# Mutating a helical minibinder against an ADF-H domain

The target was an ADF-H domain-containing protein from Mesangiospermae.

Target sequence: MATLLRSSSNASSGMGVADHCKDIFLELQRKKVHRYVIFKIDEKLKEVIVEKTGGAAESFDDFMTALPENDCRYAIYDFDFVTEENCQKSKIFFIAWSPSVSRIRAKMLYATSKERFRRELDGVHYEIQATDPTELDIEVLRDRAH

Starting binder, the first template: NNLTPEQREANRILEMILEALYDRFMRVHERIVELEKMGRRSREEERELRRLKVIFDFLFWLVLDLIEELDRNQ

Structure prediction before any mutation:
Amino acid sequence: MATLLRSSSNASSGMGVADHCKDIFLELQRKKVHRYVIFKIDEKLKEVIVEKTGGAAESFDDFMTALPENDCRYAIYDFDFVTEENCQKSKIFFIAWSPSVSRIRAKMLYATSKERFRRELDGVHYEIQATDPTELDIEVLRDRAH
Amino acid sequence: NNLTPEQREANRILEMILEALYDRFMRVHERIVELEKMGRRSREEERELRRLKVIFDFLFWLVLDLIEELDRNQ
Repeated sequence: MATLLRSSSNASSGMGVADHCKDIFLELQRKKVHRYVIFKIDEKLKEVIVEKTGGAAESFDDFMTALPENDCRYAIYDFDFVTEENCQKSKIFFIAWSPSVSRIRAKMLYATSKERFRRELDGVHYEIQATDPTELDIEVLRDRAH
Repeated sequence: NNLTPEQREANRILEMILEALYDRFMRVHERIVELEKMGRRSREEERELRRLKVIFDFLFWLVLDLIEELDRNQ
């Protein structure tokens, strides 16, 4: 029965985090060269890795197009805006993308790895959990950023 | 195609069981997250958290084992 319990560190602690994830997040945060970063779990490496970066000129629609319709991802989106006083501001959003139609295995792995991954990303302002495109909308980001 | 009608029905039932186990797993996970985000927890909440972590580990592997069995029966 010990095998039934399988007290593996992977089950209780989630996936690891590749060092490159933190480096790319710091680039986005400090250098403003990335509009977004998309991360995925690599099950073979048992860690979250960088899948794709978006350039500063890409739009929110470009970001949404980069998310898979039927699989999970984590993402960081740097929302730029100008205040009523003409001050340039940015708010960094963490996005947990988990379409309801995704495989149960993926939804489980991303749900259980999220807190560990979030701890590696210091300086995120807001978090969005989205299960379909209607829950991830530029107006949702704009409303939060006020 | 290679499944008998009986095997297809069994797979359908196992899929329903999988969804139920997944739903329970997610409720356990959500409560764990809620408890861990509390600034202070009562003694009773600390006991609940420890118990839920044992249940979480069991359900996590149970659901994964069932997924593997359903994949093997393709």

Nothing here was measured: all structures and outcomes came from computational prediction.

## 1. K37G and D57P

Binder K37, in helix 1, grazed target E115, while binder D57, in helix 2, brushed target S7, S8, A11 and S12. If both mutations were made, binding would probably be compromised, so the template stayed. The variant could not be placed reliably on the target. Glycine and proline both tend to destabilize helices, so either could have contributed.

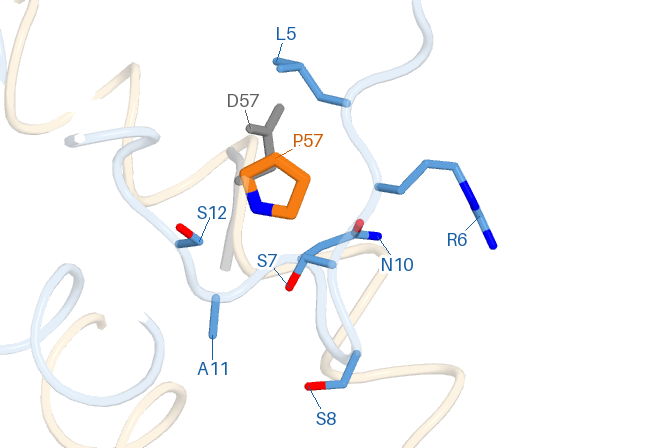
Binder D57P beside target S7, S8, A11 and S12, with the old side chain gray, the new one orange and target residues blue. Dashes in these pictures mark polar contacts in a single prediction; some don't hold up in repeat predictions, and the text doesn't count them.

## 2. M26L

Binder M26, in helix 1, rested against target A111. Predicted affinity with leucine was far lower than the template's, and the mutation was dropped. No trustworthy binding arrangement emerged. Both residues are hydrophobic, so shape probably mattered: branched leucine may not fit where slender methionine did.

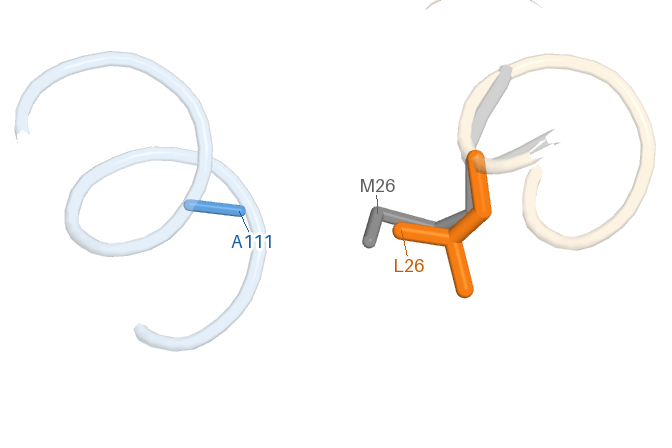
Binder M26L beside target A111.

## 3. L18Y and F60L

Binder L18, in helix 1, contacted target I104, and F60, in helix 2, covered target A11, M108 and L109. Together the mutations were predicted to disfavor binding and were discarded. The modelled complex was too uncertain to interpret. Tyrosine may have crowded its site, or leucine may have left a hydrophobic gap.

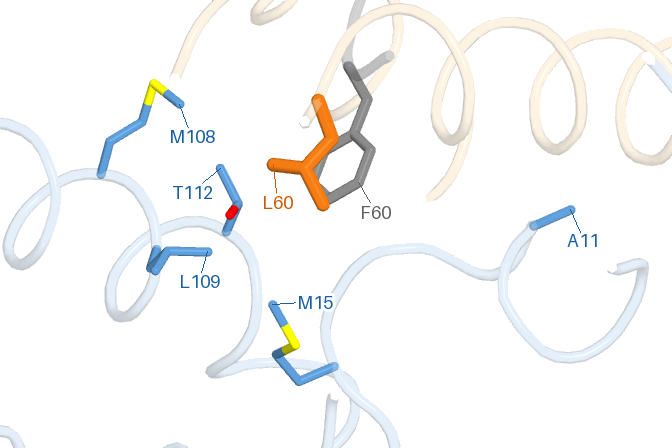
Binder F60L among target A11, M15, M108, L109 and T112.

## 4. F56H and E68D

In helix 2, binder F56 lay against target A11, S12 and T112, whereas E68 had no consistent partner. With both mutations, binding would probably be greatly improved, and this variant became the template.

H56 only skimmed target S12 and T112, and D68 just reached target R105. Elsewhere, binder D57 gained a hydrogen bond to target S12, binder F60 settled against that same serine, and binder W61 met target L4. The smaller, more polar histidine may have let its neighbors approach, although neither mutation was tested alone.

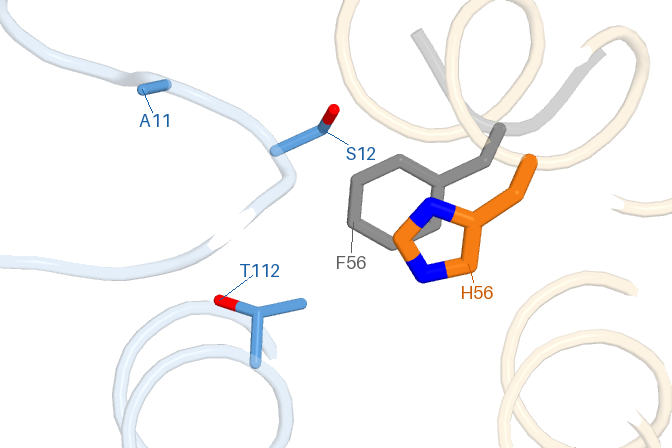
Binder F56H near target A11, S12 and T112.

## 5. Y22H and L64Y

Binder Y22, in helix 1, spanned target I104, K107 and M108, while L64, in helix 2, contacted target R105 and M108. The variant's computed affinity fell far below the template's, and it was set aside.

H22 kept the same partners. Y64 hydrogen-bonded to target R105 but lost M108, and binder W61 lost target L4. The hydrogen bond perhaps could not repay reduced hydrophobic burial at one or both positions.

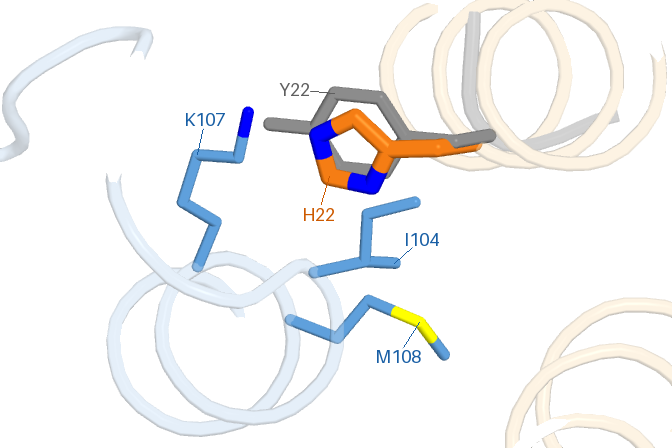
Binder Y22H beside target I104, K107 and M108.

## 6. L64M

Binder L64, against target R105 and M108, was now mutated alone. Methionine here was predicted to favor binding and entered the template.

M64 kept both partners and added target L109, while binder W61 traded target L4 for R6 and S9. The longer, flexible side chain probably reached further across the hydrophobic face of the target helix.

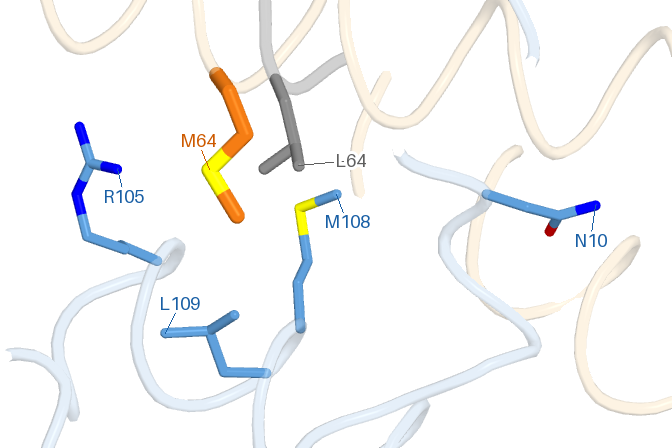
Binder L64M with target N10, R105, M108 and L109.

## 7. L18K and Y22Q

Binder L18 and Y22 shared target I104, and the tyrosine also covered target K107 and M108. If both were mutated, binding would probably be severely compromised, so neither change was kept.

K18 still met target I104, and Q22 retained target I104 and M108, but the binder shifted. Its F25 lost target T112, its M26 lost target A111, and its H29 lost a hydrogen bond to that alanine's backbone. Polar replacements may have loosened a hydrophobic anchor that positioned helix 1.

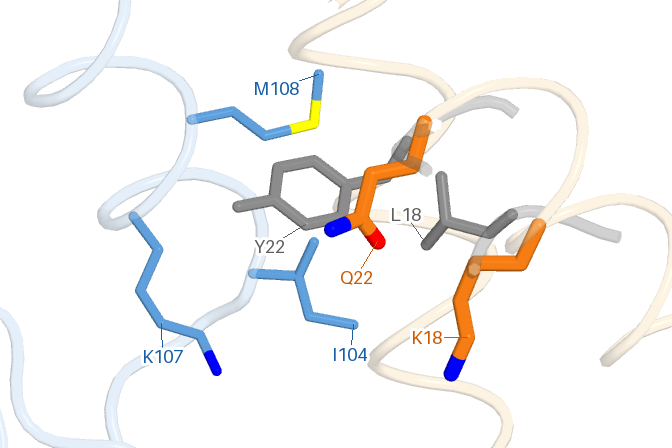
Binder Y22Q and L18K near target I104, K107 and M108.

## 8. I32V and E69Q

Neither binder I32, in helix 1, nor E69, in helix 2, had a lasting target contact. Predicted affinity was similar to that of the template, which was retained. Both new residues also stayed off the target, probably explaining the tolerance. Binder W61 lost target R6 and S9 at no apparent cost.

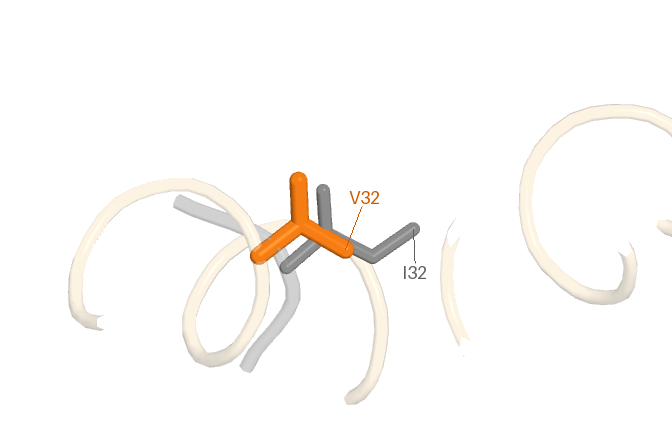
Binder I32V, with no target residue near enough to draw.

## 9. E19Q and K37A

In helix 1, binder E19 grazed target I104, and K37 grazed target E115. These mutations had a neutral predicted influence on binding and were not adopted.

Q19 still skimmed target I104, A37 had no regular partner, and binder W61 lost target S9. Neither charge seemed important, suggesting that variant 1 suffered from something other than simply losing the lysine.

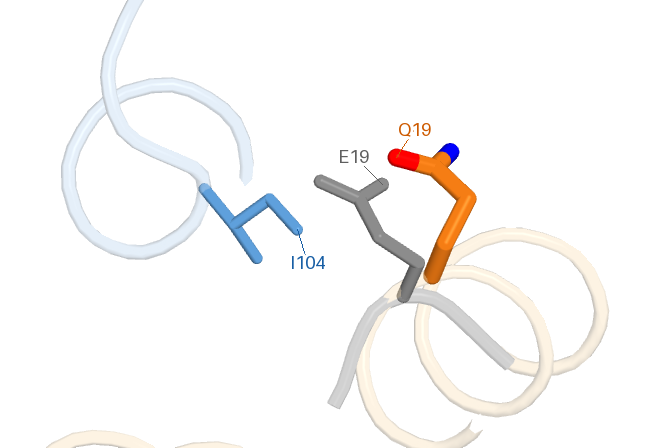
Binder E19Q beside target I104.

## 10. D23E

Binder D23, in helix 1, made no persistent contact with the target. With glutamate there, binding would probably be unaffected, and the template stood. E23 found no partner either, as might be expected after a small extension that preserved charge.

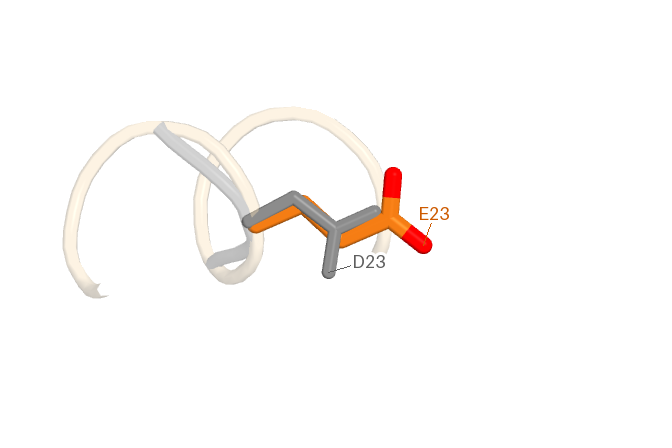
Binder D23E, with no target residue within drawing distance.

## 11. Y22V and M64D

Binder Y22 covered target I104, K107 and M108, and binder M64 covered target R105, M108 and L109. Modelled affinity was far lower than the template's, and the variant was rejected.

No dependable complex was obtained. Valine lacks the reach of an aromatic ring, and aspartate is costly to bury against hydrophobic residues, so either could have undermined the interface.

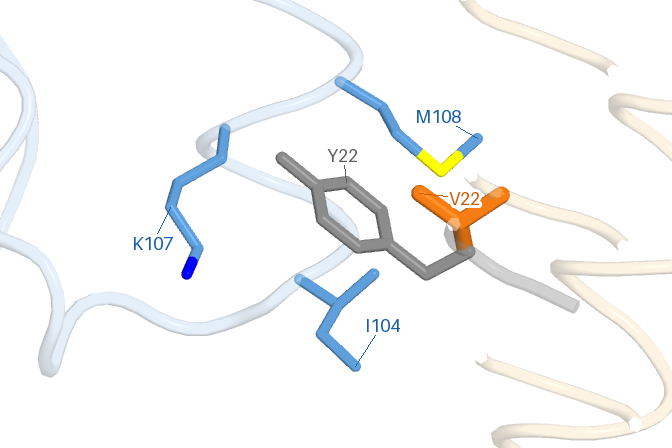
Binder Y22V with target I104, K107 and M108.

## 12. F58I

Binder F58, in helix 2, leaned on target L4. Isoleucine was predicted to have a neutral influence on binding and was not carried forward. I58 lost the contact, suggesting that this link to the target's N-terminal segment contributed little.

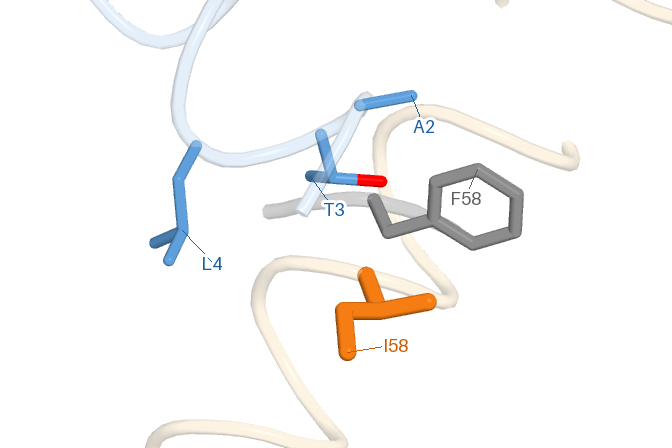
Binder F58I near target A2, T3 and L4.

## 13. F25H and D57V

Binder F25, in helix 1, sat against target M108 and T112, while D57 lightly contacted target S7 and S9 in this template. If both mutations were made, binding would probably be much weaker, so the template stayed.

The variant's placement was uncertain. Histidine may have been too polar for the hydrophobic patch, while valine removed a hydrogen-bonding group and suits helices poorly. Their effects could not be separated.

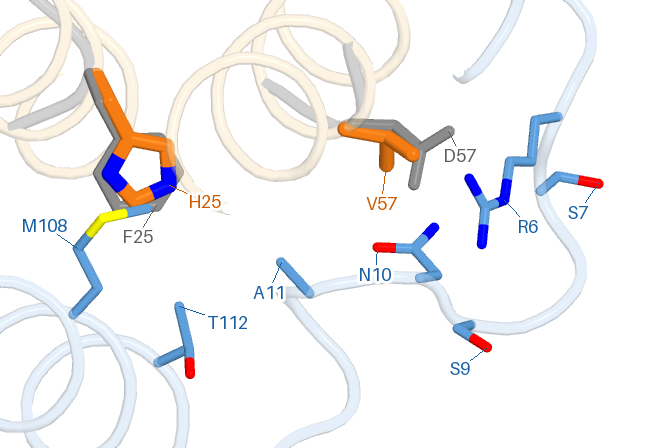
Binder D57V and F25H, overlaid on the template's pose, near target S7, S9, M108 and T112.

## 14. W61D

Binder W61, in helix 2, lay against target A2, R6 and S9. Predicted affinity with aspartate was about level with the template's, and the mutation was not kept.

D61 formed a salt bridge with target R6, and binder F58 picked up target L5. Either these contacts compensated, or the large ring had contributed little.

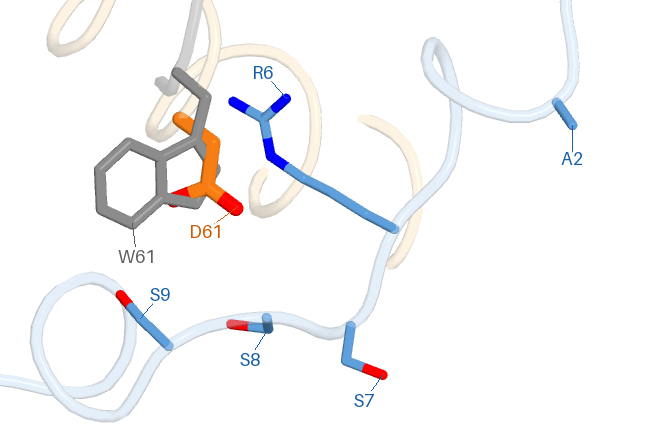
Binder W61D beside target A2, R6 and S9.

## 15. L18I and W61N

Binder L18 contacted target I104, and W61 still lay against target A2, R6 and S9. Together the mutations were predicted to favor binding, and both joined the template.

I18 only brushed target I104, and N61 had no stable partner. The contacts did not explain the gain, and neither mutation could be credited alone.

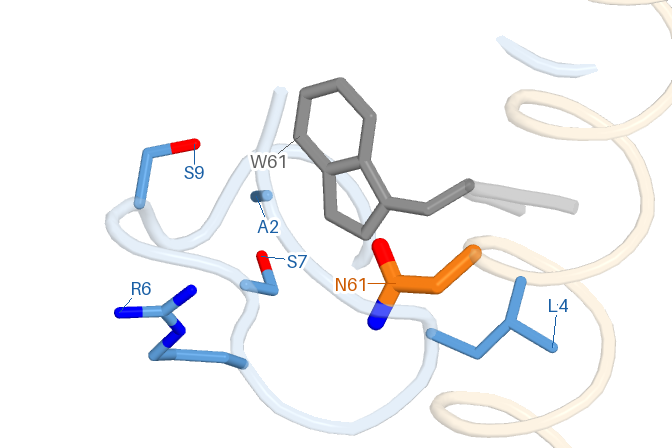
Binder W61N near target A2, L4, R6, S7 and S9.

## 16. F58M and M64Y

Binder F58 no longer had a consistent partner, while M64 contacted target R105, M108 and L109. With both mutations, binding would probably be compromised, so the template was retained.

M58 stayed off the target. Y64 contacted target R105 and M108, with a backbone hydrogen bond to the arginine, but lost target L109. Binder H56 also lost target S12. Since position 58 had tolerated isoleucine, the bulky tyrosine was the likelier cause, though it was not isolated.

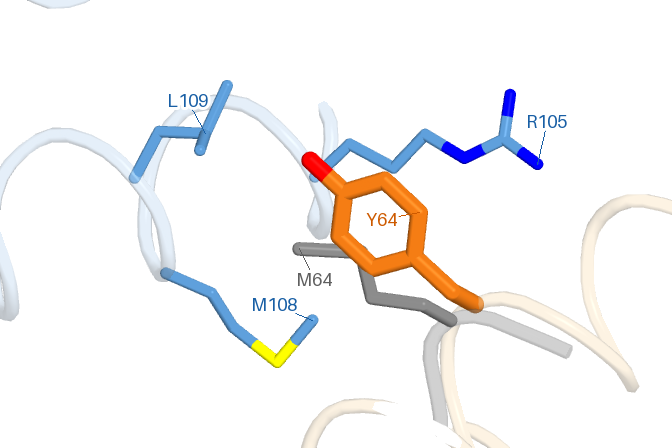
Binder M64Y with target R105, M108 and L109.

## The final design and what the predictions favored

Variant 15 was the overall best. It carried L18I, F56H, W61N, L64M and E68D, ranked far above the start, and had a confidently predicted interface.

Final binder sequence: NNLTPEQREANRILEMIIEALYDRFMRVHERIVELEKMGRRSREEERELRRLKVIHDFLFNLVMDLIDELDRNQ

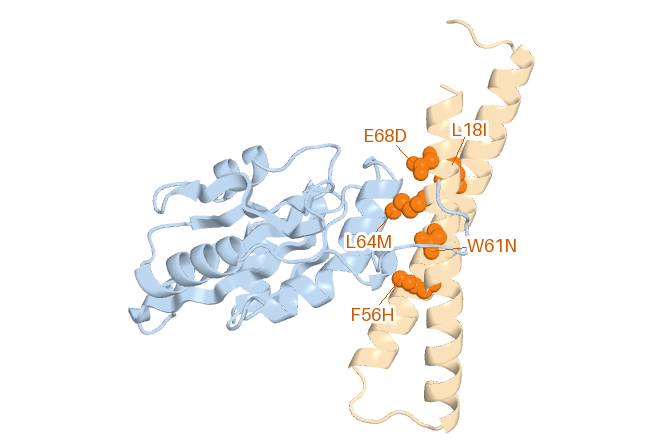
The final complex, with the target pale blue, the binder pale orange and side chains differing from the start as orange spheres.

The predictions favored hydrophobic coverage of the target's helical surface from I104 to T112. The binder supplied aromatic rings at Y22, F25 and F60, flexible methionines at 26 and 64, and aliphatic V63 and I67. The methionines had the cleanest evidence, each outranking leucine in a single mutation, whereas the rings were only replaced in double mutants.

Polar residues bordered this core. Binder H29 hydrogen-bonded to the backbone of target A111, binder H56 and D57 met target S12 through packing and a hydrogen bond respectively, and binder D68 formed a salt bridge with target R105. Binder positions 19, 23, 32, 58, 61 and 69 appeared more permissive.

The predictions argued against shrinking the core rings or making them polar, against leucine at 26, and against tyrosine or aspartate at 64. They also leaned toward an aliphatic residue at 18 and away from glycine or proline within the helices. Apart from leucine at 26, these cautions were inferred from paired mutations.